# Mutating a minibinder against the acetylase RimI

The target was ribosomal protein S18 acetylase RimI from Thermodesulfobacteriota, possibly a single domain of it: MPGTIKIRTAIREDLSSLADLLEMLFSIEADFCADRKRQLRGLAMLLETNRGCILVAEAGNIVVGMCSGQFMISTAEGGLSVLVEDVVVHKDWQGRGIGRMLMDSIGTYAKDNNASRLQLLADSENIPALNFYKNLGWEPTRLICLRKRHS

The starting design was a 79-residue minibinder: SYDVDRILRVAAEVAEAVRRLGKKNTSLAKREDGLLYIVERRGDRFFVYVFTDAGEDVLSIDIPVDAELTPENLRERIQ

All structures and effects described here were predicted by computer and judged at the interface, rather than measured.

The binder laid its sheet across the target's helices. In the middle, binder I38, Y49 and F51 covered target K37, L40 and R41. Around them, binder E40 formed a salt bridge with target R36, binder D57 with target K37 and R41, and binder R31 with target E48. Binder S27 and E40 hydrogen-bonded to target S16.

Every mutation below was made in the binder, on the current lead: the best design up to that point.

## L36->W

Predicted affinity was essentially unchanged by L36->W, so the starting design stayed. Leucine on strand 2 had only grazed target A44 and E48, while tryptophan rested against both and target M45. However, binder R31 lost its salt bridge and binder S60 its hydrogen bond to target K37, perhaps cancelling the gain.

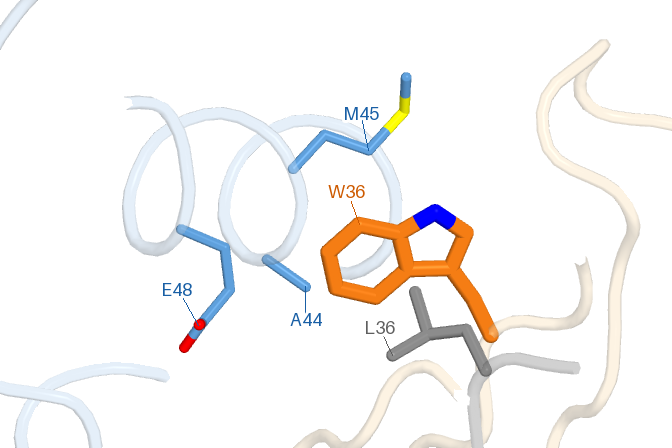
L36->W beside target A44, M45 and E48, with the old side chain gray, the new one orange and target residues blue. The close-ups each come from a single predicted structure, whose polar contacts are dashed; only those that persist from model to model count as bonds in the text.

## R42->D

R42->D came out behind in the prediction. The strand 2 arginine had lain against target R36 despite their like charges, and aspartate made no lasting contact. Reversing the charge probably offered little with a side chain too short to reach.

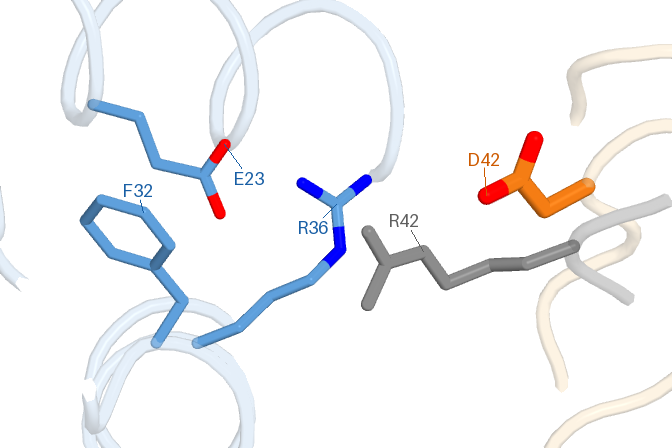
R42->D with target E23, F32 and R36.

## S27->T/Y49->R

The pair S27->T/Y49->R was predicted to be severely damaging, and the binder could not be placed reliably. Strand 3's tyrosine had covered target K37 and L40, so arginine may have been repelled by that basic neighborhood. Threonine on strand 1 could also have disturbed the bond to target S16.

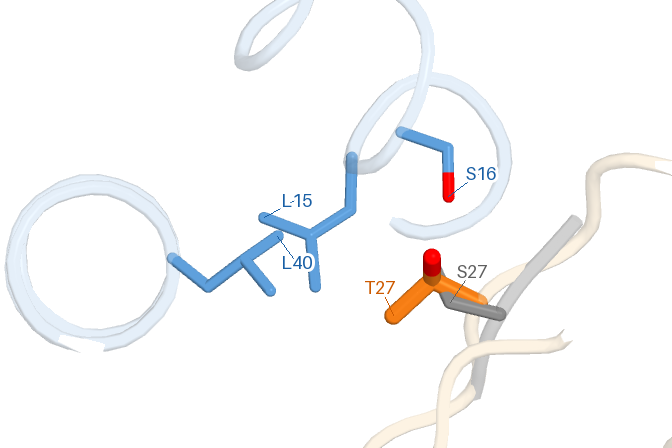
S27->T overlaid on the earlier pose, with target L15, S16 and L40.

## S27->L/R42->W

With S27->L/R42->W, predicted affinity decreased. Leucine exchanged serine's hydrogen bond for packing against target L15, S16 and L40, while tryptophan hardly reached target R36. Losing the arginine's contact may have mattered again, though the two effects cannot be separated.

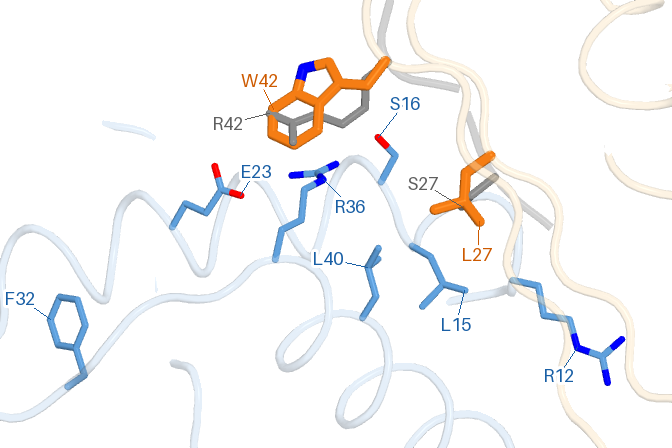
S27->L/R42->W among target residues including L15, S16, R36 and L40.

## F51->I

F51->I was predicted to be damaging. The strand 3 phenylalanine had spanned target K37 and R41, whereas isoleucine reached only R41. A broad ring probably covers the hydrocarbon stems of these basic residues better.

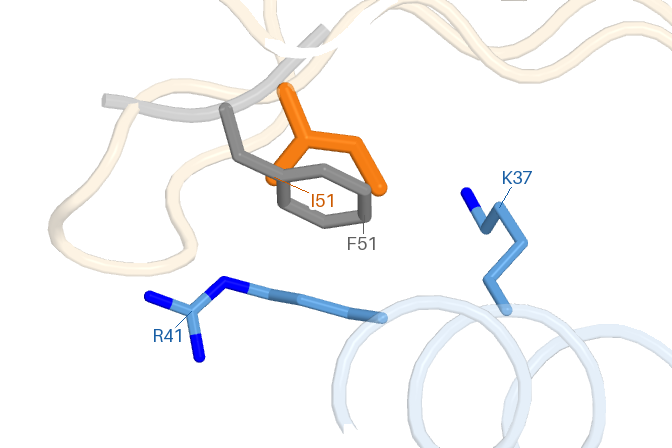
F51->I with target K37 and R41.

## T26->I

Predicted affinity increased with T26->I, and this mutant became the current lead. Threonine on strand 1 had brushed target S16, and isoleucine only brushed target E13 and S16. Next door, however, binder S27 gained a backbone hydrogen bond to target S16, suggesting that the strand sat more favorably.

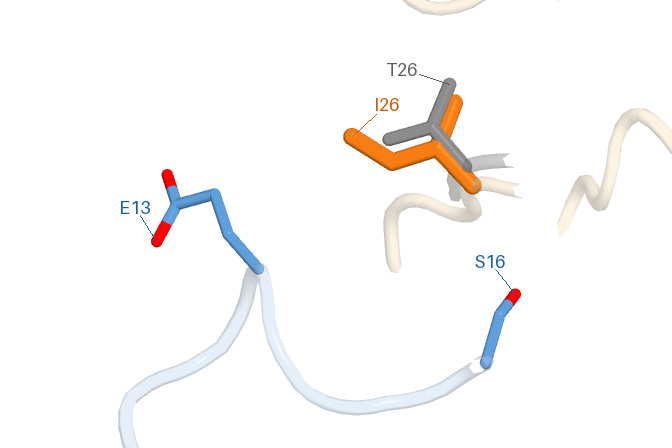
T26->I with target E13 and S16.

## L36->W alongside I26

On this lead, L36->W came out behind in the prediction. Where leucine had skimmed target R41 and A44, tryptophan pressed against target R12, A44 and E48. Despite other gains, binder S27 lost its new backbone bond and binder F51 its contact with target K37, which may have cost more.

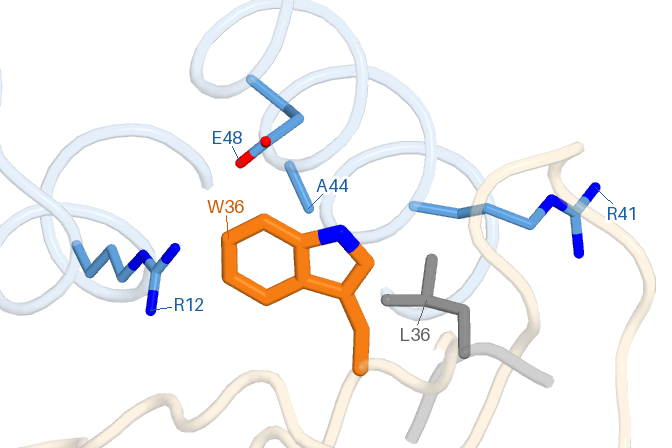
L36->W with target R12, R41, A44 and E48.

## I26->V

I26->V sharply decreased predicted affinity. Valine is just one carbon smaller and touched target E13 and S16 as lightly as isoleucine had. The contacts do not explain so large a drop.

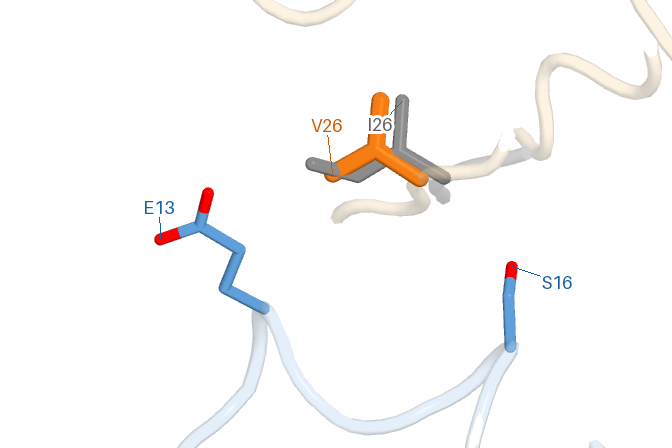
I26->V with target E13 and S16.

## S27->A

S27->A was predicted to be advantageous and joined I26 in the current lead. Serine's hydrogen bonds to target S16 disappeared, and alanine settled against target L15. A hydroxyl must shed water to bond at an interface, so a small nonpolar contact may have been the better bargain.

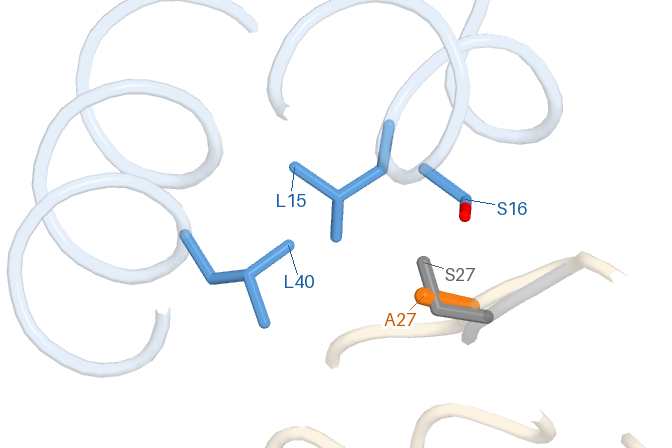
S27->A with target L15, S16 and L40.

## I38->K

The I38->K mutant fell far behind in the prediction, with no dependable binding arrangement. Isoleucine on strand 2 had nestled against target L40 and R41. Lysine would probably bury a positive charge there, close to others on the target.

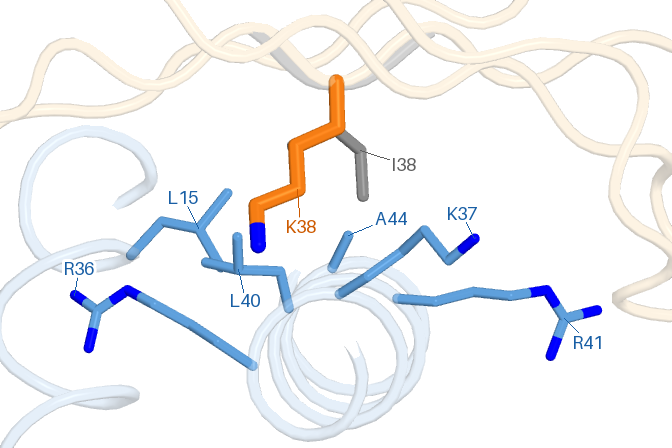
I38->K overlaid on the earlier pose, with target residues including K37, L40, R41 and A44.

## F51->Y

Predicted affinity decreased steeply with F51->Y. Tyrosine kept the ring's contacts with target K37 and R41 and even added a hydrogen bond to the backbone of K37. The contacts alone do not account for the loss, though the hydroxyl may have been costly to bury.

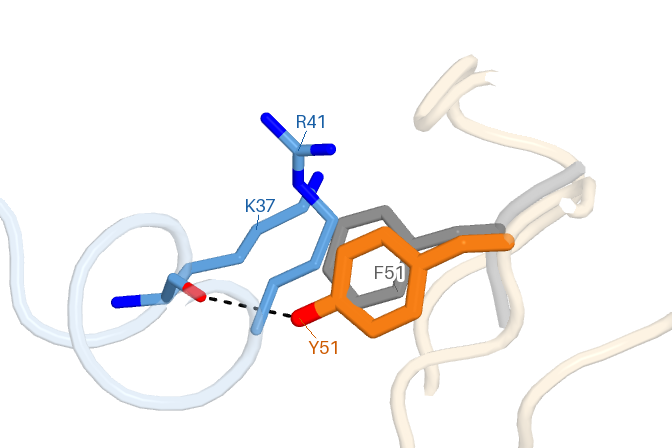
F51->Y with target K37 and R41.

## I26->T

The reversion I26->T was predicted to be damaging. Threonine kept a faint touch on target S16 but lost the one on target E13. Such marginal contacts explain little, yet isoleucine had now outranked threonine with either serine or alanine beside it.

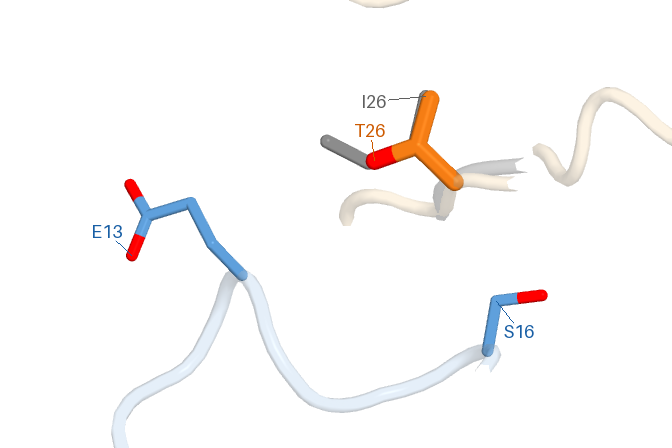
I26->T with target E13 and S16.

## I63->L

I63->L was predicted to be tolerated, bringing no real change, and was not kept. Neither side chain at this strand 4 position made sustained contact with the target, which fits a neutral result.

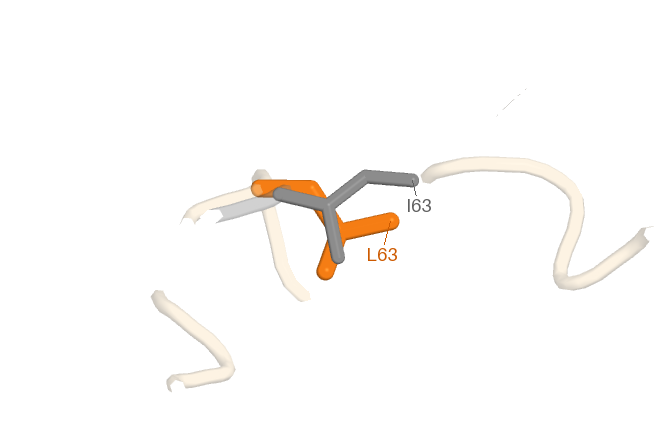
I63->L, with no target residue near enough to draw.

## L36->W alongside I26 and A27

Here L36->W came out level in the prediction, leaving the current lead in place. Leucine had just grazed target R41, while tryptophan covered target A44, M45 and E48. In an apparent trade, binder R31 let go of target E48, and binder R42 stopped resting on target R36.

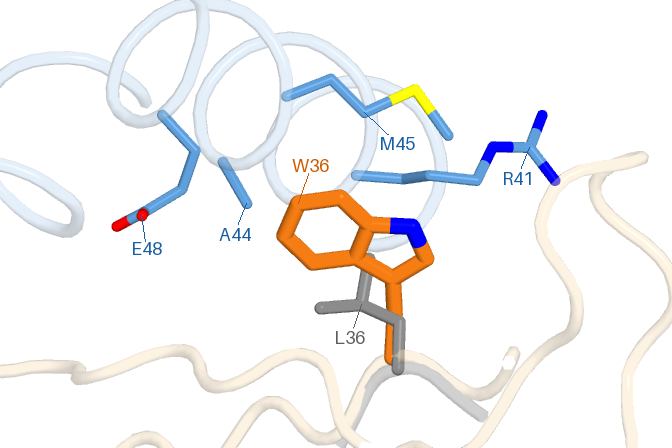
L36->W with target R41, A44, M45 and E48.

## L36->W/Y49->D

L36->W/Y49->D came out ahead in the prediction, and both mutations entered the current lead. Tryptophan again covered target A44, M45 and E48. Aspartate gave up tyrosine's contact with target L40, stayed against target K37 and formed a salt bridge with target R41.

Elsewhere, binder N25 gained a backbone hydrogen bond to target S16, binder I38 reached target A44, and binder F51 reached target M45. Binder R31 lost target E48, and binder E40 its bond to target S16. Since tryptophan alone had been neutral on the same lead, the gain probably depended on aspartate complementing the basic patch, by itself or together with tryptophan.

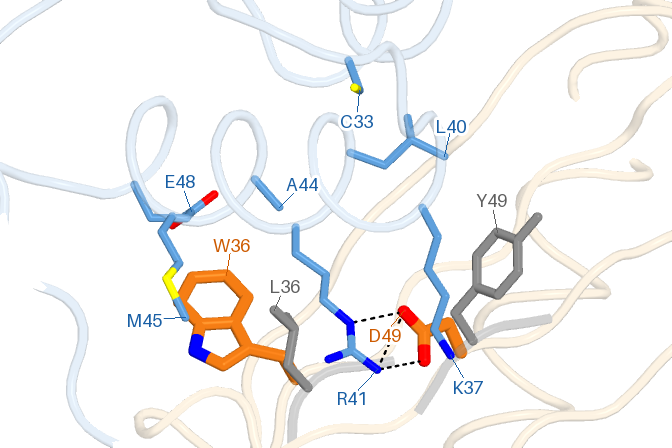
L36->W/Y49->D with target residues including K37, R41, A44, M45 and E48.

## E40->R/D53->A

For E40->R/D53->A, predicted affinity decreased greatly, and no trustworthy placement emerged. The strand 2 glutamate had formed a salt bridge with target R36, while the loop aspartate had scarcely met target M45. Turning attraction into repulsion at position 40 is the likelier cause, although neither mutation was tested alone.

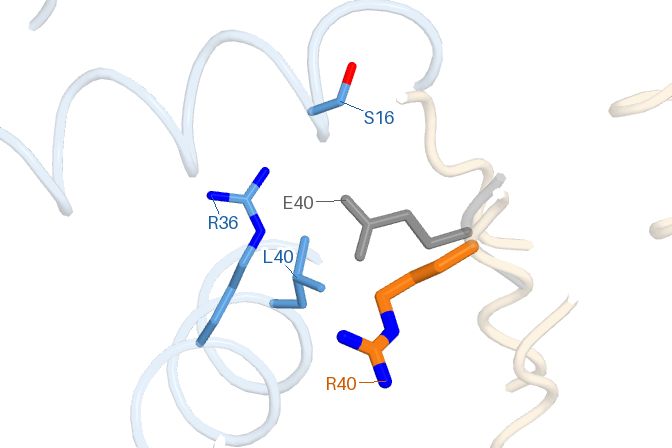
E40->R overlaid on the earlier pose, with target S16, R36 and L40.

## T26->I/S27->A/L36->W/Y49->D

The best design overall carried these four mutations. It came out far ahead of the start in the prediction, with a confidently modelled interface.

Its sequence was: SYDVDRILRVAAEVAEAVRRLGKKNIALAKREDGLWYIVERRGDRFFVDVFTDAGEDVLSIDIPVDAELTPENLRERIQ

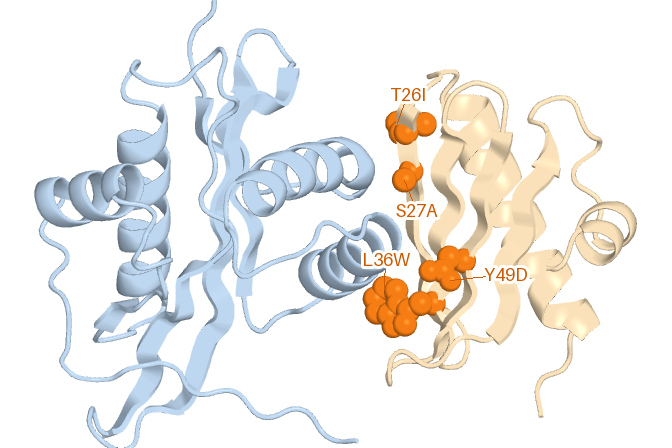
The final complex, with the target pale blue, the binder pale orange and the mutated side chains as orange spheres.

## What this target wants from a binder

The predictions favored a nonpolar center bordered by acids. Binder I38 and F51 covered target L40, R41, A44 and M45, while binder E40, D49 and D57 paired with the basic patch of target R36, K37 and R41. Tryptophan at binder position 36 extended the packing to target E48, but was favored only when D49 came with it. On binder strand 1, isoleucine was preferred over valine or threonine at 26, and a small alanine at 27 suited target L15.

The predictions also argued against replacing binder F51 with isoleucine or tyrosine, or binder R42 with aspartate. Above all, they disfavored new positive charge facing the basic patch: every mutant with lysine or arginine at binder position 38, 40 or 49 fell far behind, though only I38->K was tested alone.